Designing a minibinder for a YbhB/YbcL family protein

The target is a bacterial Raf kinase inhibitor-like protein of the YbhB/YbcL family. Its binding site consists mostly of loops.

Target sequence: MKLESDAFSANGTIPSKYTCDRQDFSPPLKWDAPPTGTQSLALIVDDPDAPMGTFVHWVLYDLPTEITNLPEAVPNDATLASGGTQGKNDFGKLGYGGPCPPSGTHRYFFKLYALDRYLELASGATKEQLEAAMNGHILAAAELIGRYSRQR

Starting binder, 89 residues: VKKKKYTKEEKEELGKKFAKLLYKELGLKEPIELPPEAFIWFALNQLKFAKEYPGGKEFIEAYDKLPEKKAEEIEKKMKEIVKEYLKNN

The site includes the target's P51 to F55 and C100 to H106 stretches, along with F91, R150 and R152. All structures and outcomes here are computed, and none comes from an experiment. Each mutant is made from and compared with the reference, the best design so far. Substitutions are always in the binder.

1. What does Y6P do to a loop whose tyrosine rests against the target's M52 and hydrogen-bonds to its backbone? Predicted binding is reduced. No reliable pose emerges, but proline cannot donate that hydrogen bond, which may explain the loss.

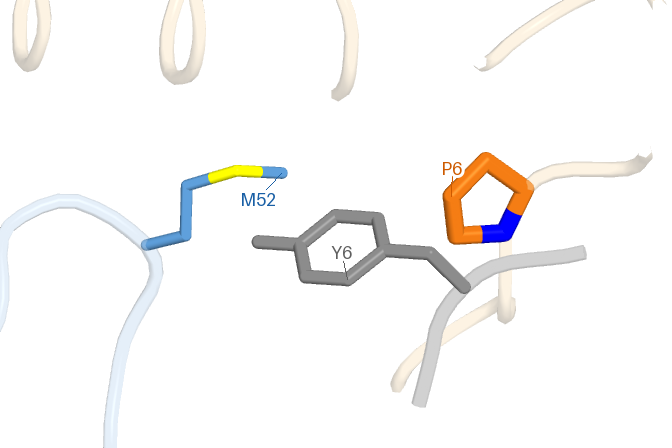
Y6P beside target M52, with the old side chain gray, the new one orange and target residues blue. Throughout, dashed lines are the polar contacts of just the one model drawn; the discussion ignores those that don't recur across predictions.

2. How does N45Q fare, given that this loop asparagine hydrogen-bonds to the target's D47 and touches C100? It is predicted to be tolerated, without gain, so N45 stays. Glutamine keeps those contacts and also reaches P101 and P102, suggesting that a longer amide does much the same job.

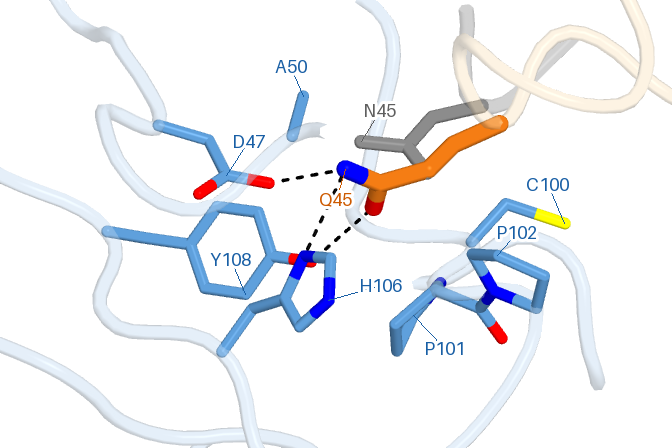
N45Q with target D47, C100, P101 and P102.

3. What follows from D64Q, where the helix 4 aspartate forms a salt bridge with the target's R150? The substitution is predicted to be damaging. The mutant's pose is uncertain, though the likely cost is losing a negative charge beside arginine.

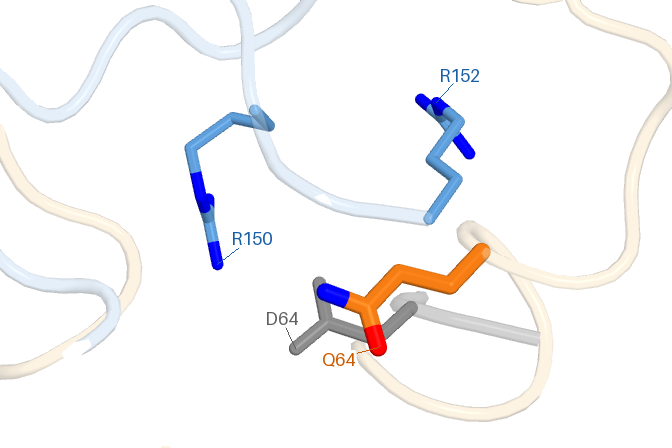
D64Q with target R150 and R152.

4. What happens with L44V and E72Q together, when L44 in helix 2 lies against the target's M52 and F55, and E72 in helix 5 against S103? Predicted binding is improved, and this mutant becomes the reference. V44 touches only F55, Q72 still meets S103, and binder Q46 loses contact with F55 and its hydrogen bond to the D90 backbone. These contacts do not explain the gain, and neither substitution can be credited alone.

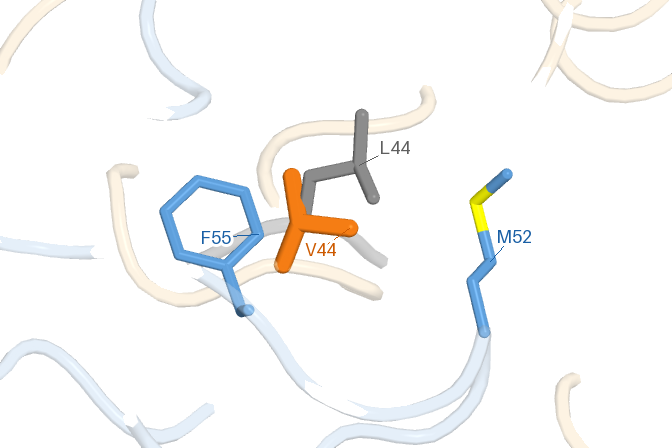
L44V with target M52 and F55.

5. How do F18Y and L47R fare together, where F18 in helix 1 touches the target's M52 and L47 in helix 3 has no consistent partner? Predicted binding is greatly reduced. There is no trustworthy pose, and this mutant cannot separate the effect of the new hydroxyl from that of the new charge.

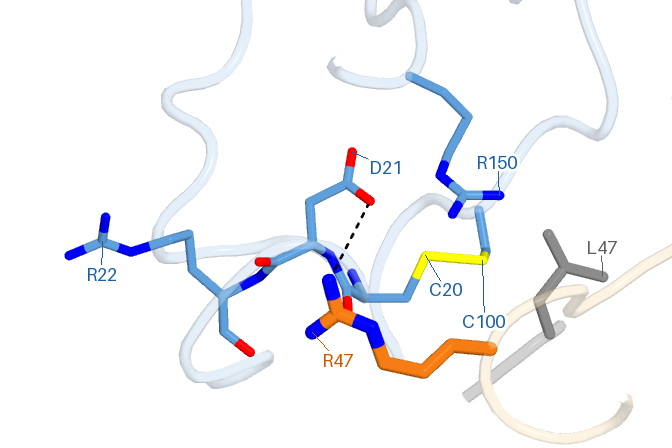
L47R with target C20, D21, R22 and R150.

6. What comes of A71R, at a helix 5 alanine that only grazes the target's P102, S103 and R152? It is predicted to be highly advantageous and joins the reference. R71 lies against R152 despite their like charges, and the binder shifts. Its W41 and N45 now meet the target's F91, while its Q46 moves from F91 to P102; N45 gives up a hydrogen bond to the C100 backbone, and binder F49 leaves K93. Arginines can stack their flat ends together, but the benefit may instead come from the overall repositioning.

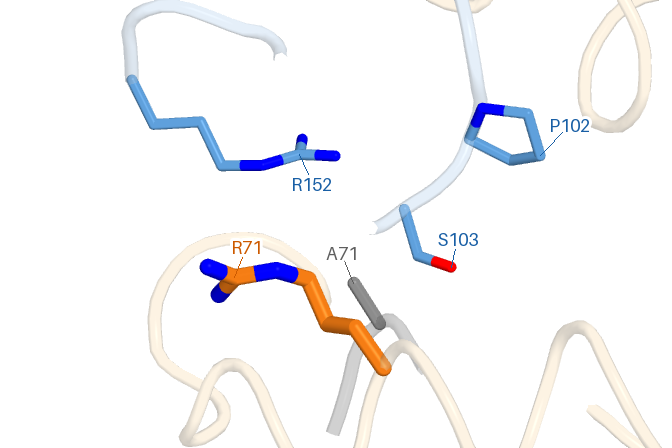
A71R with target P102, S103 and R152.

7. Does K3H matter, at a loop lysine with no lasting target contact? Predicted binding is improved, and H3 is carried forward. The histidine nestles among the target's T54, V56, D90, K127 and E128, hydrogen-bonding to D90 and E128. Binder V1 also gains a backbone-to-backbone hydrogen bond with T54. A compact polar ring probably anchors this end of the chain better than a flexible lysine.

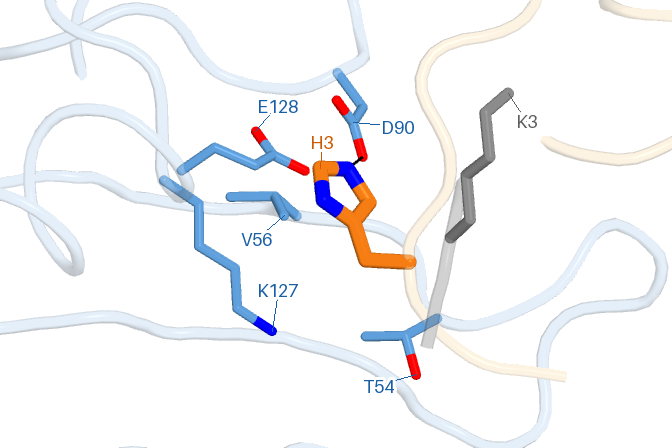
K3H with target T54, V56, D90, K127 and E128, the old binder overlaid on the new pose.

8. What does F18Y do by itself, to the ring that rests on the target's M52? Predicted binding is essentially unchanged, and F18 stays. Tyrosine still contacts M52, so the hydroxyl appears to be accommodated. This points to L47R as the trouble in mutant 5, although the reference has since changed.

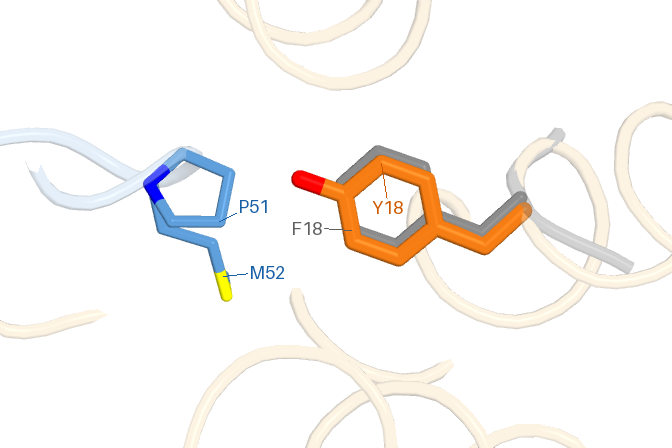
F18Y with target P51 and M52.

9. What about L47F, now that this leucine touches the target's C20? It is predicted to be tolerated but no better, so L47 remains. Phenylalanine meets the same cysteine, suggesting that either nonpolar side chain serves.

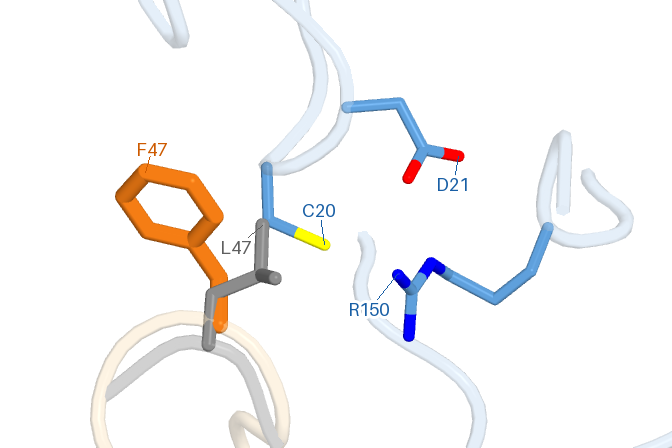
L47F with target C20, D21 and R150.

10. What is the effect of Y6F, at the tyrosine that both touches the target's M52 and hydrogen-bonds to its backbone? Predicted binding falls sharply. The ring still meets M52, but the hydrogen bond is gone. Binder V1 loses G53 and T54, and H3 slips from T54 toward G53. Gains elsewhere, including a salt bridge from binder D64 to R150, do not compensate. The hydroxyl probably holds the binder's N-terminal loop in place, consistent with Y6P.

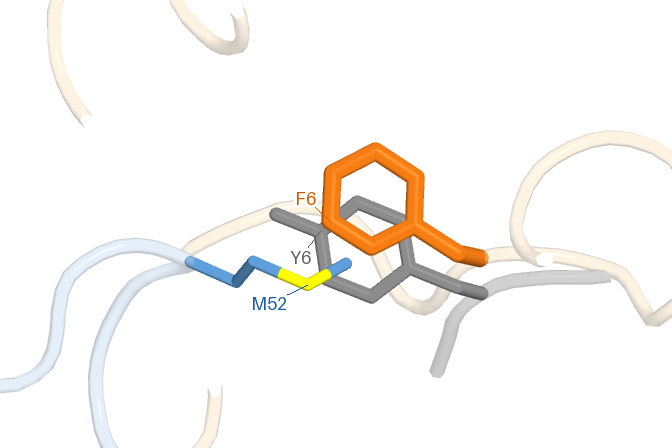
Y6F with target M52.

11. How does F18N affect the spot where phenylalanine lies against the target's M52? It is predicted to be severely damaging. Asparagine hardly reaches M52, and although binder L14 now touches that methionine, Q72 loses the target's G104. Since tyrosine is tolerated, this position probably needs a large side chain to cover M52's nonpolar surface.

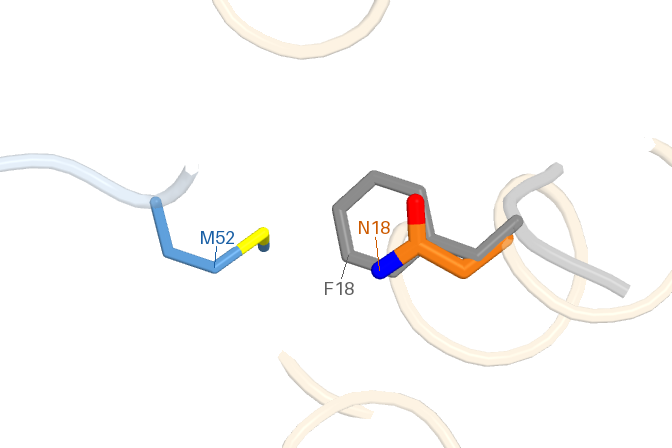
F18N with target M52.

12. What results from N45Y, with the asparagine now sitting against the target's F91 and C100? Predicted binding is reduced. Tyrosine keeps those partners, reaches C20 and hydrogen-bonds to D24, so the contacts alone do not account for the loss. A bulky ring may suit this loop less well than an amide.

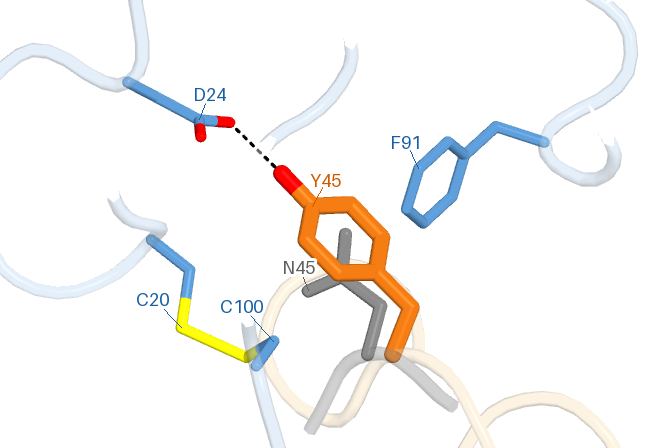
N45Y with target C20, D24, F91 and C100.

13. How does M78I fare, at a helix 5 methionine that just brushes the target's P51? The prediction is for weaker binding. I78 makes fuller contact with P51, and binder A43 meets M52, which leaves the result unexplained. Possibly the branched isoleucine fits the helix less comfortably.

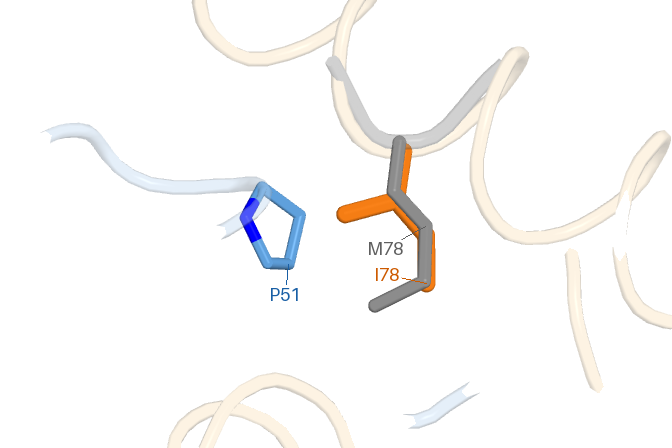
M78I with target P51.

14. What does Q46F change, where the helix 3 glutamine touches the target's P102 and hydrogen-bonds to R150 and R152? Predicted binding is greatly reduced. Phenylalanine lies against P102 and R150 but cannot make those hydrogen bonds, which is the likely cost. Binder D64 also switches its salt bridge from R152 to R150, V1 loses its backbone bond to T54, and Q72 leaves G104.

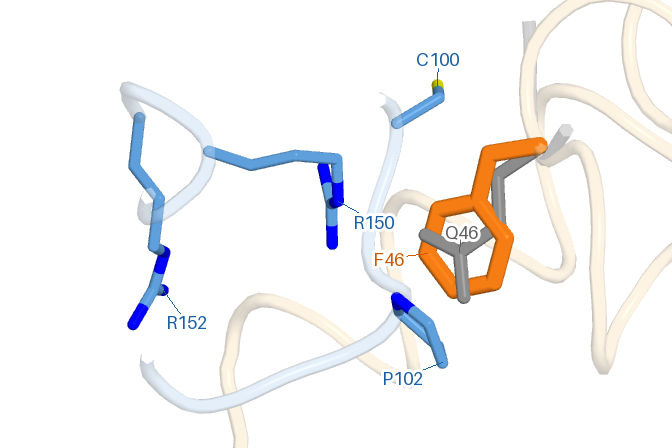
Q46F with target P102, R150 and R152.

15. What do A43L and V82I do together, when A43 in helix 2 skims the target's P51 and P102, and V82 in helix 5 touches M52? The pair is predicted to be very damaging. L43 contacts P51, M52 and P102, and I82 keeps M52. However, binder F18 loses M52, H3 loses its packing against E128, and K79 loses its hydrogen bond to the D49 backbone. Extra bulk may crowd the space around M52, though neither substitution is isolated.

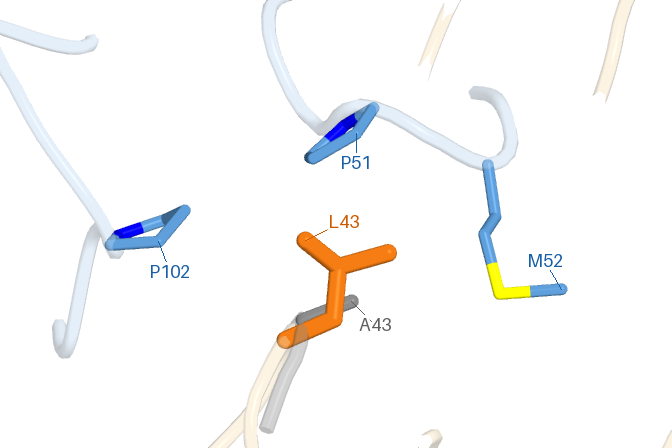
A43L with target P51, M52 and P102.

16. How do I40T and E75Q fare, where I40 in helix 2 touches the target's M52, and E75 in helix 5 lies against P51 and P102 while hydrogen-bonding to S103 and H106? Predicted binding drops steeply. T40 still meets M52, now joined by binder V44, and Q75 keeps the hydrogen bonds but trades packing on P51 for S103. Less nonpolar cover for M52, the missing negative charge, or both could be responsible.

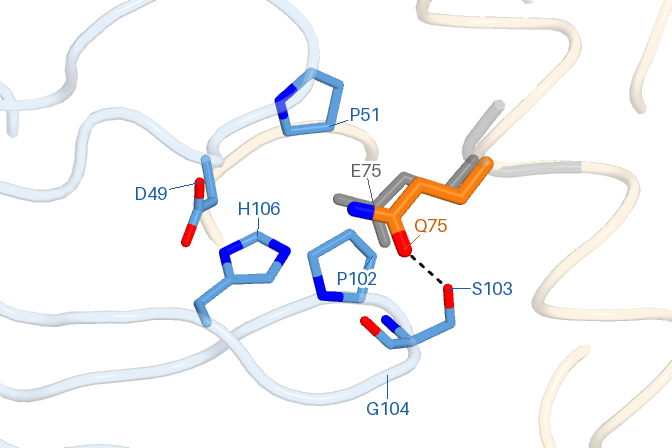
E75Q with target P51, P102, S103 and H106.

The best design overall is mutant 7, carrying K3H, L44V, A71R and E72Q. Its predicted binding is far better than that of the starting binder, and its interface is modelled with confidence.

Final sequence: VKHKKYTKEEKEELGKKFAKLLYKELGLKEPIELPPEAFIWFAVNQLKFAKEYPGGKEFIEAYDKLPEKKRQEIEKKMKEIVKEYLKNN

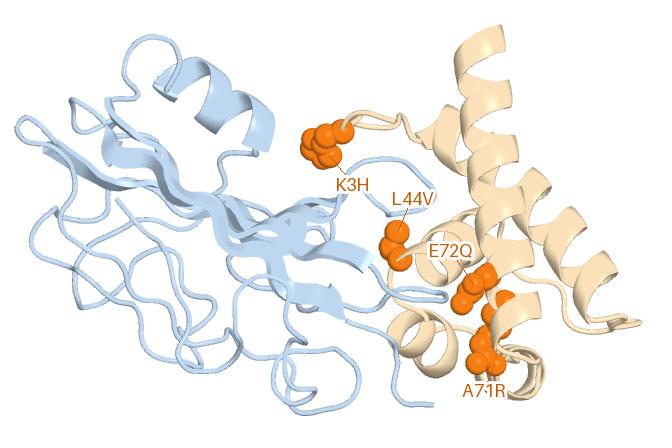
The final complex, with the target pale blue, the binder pale orange and side chains that differ from the start as orange spheres.

What does this target want from a binder? The predictions favor a close-fitting nonpolar surround for its M52, supplied by binder Y6, F18, I40 and V82. Position 6 needs the tyrosine hydroxyl, while position 18 accepts phenylalanine or tyrosine. Histidine at position 3 adds an anchor at the target's D90 and E128.

Near the target's R150 and R152, the predictions favor a hydrogen-bonding glutamine at 46, an acidic residue at 64 and, less intuitively, arginine at 71. An amide suits position 45, and leucine or phenylalanine suits 47, beside the target's C20. Binder E75, facing S103 and H106, is best kept, as are V44 and Q72, though each was changed only as part of a pair.

The predictions argue against stripping hydrogen-bonding groups from positions 6 and 46, or placing a small polar residue at 18, tyrosine at 45, isoleucine at 78 or, probably, arginine at 47. Enlarging 43 and 82 together is also disfavored. On this surface, additional contacts do not reliably bring stronger predicted binding.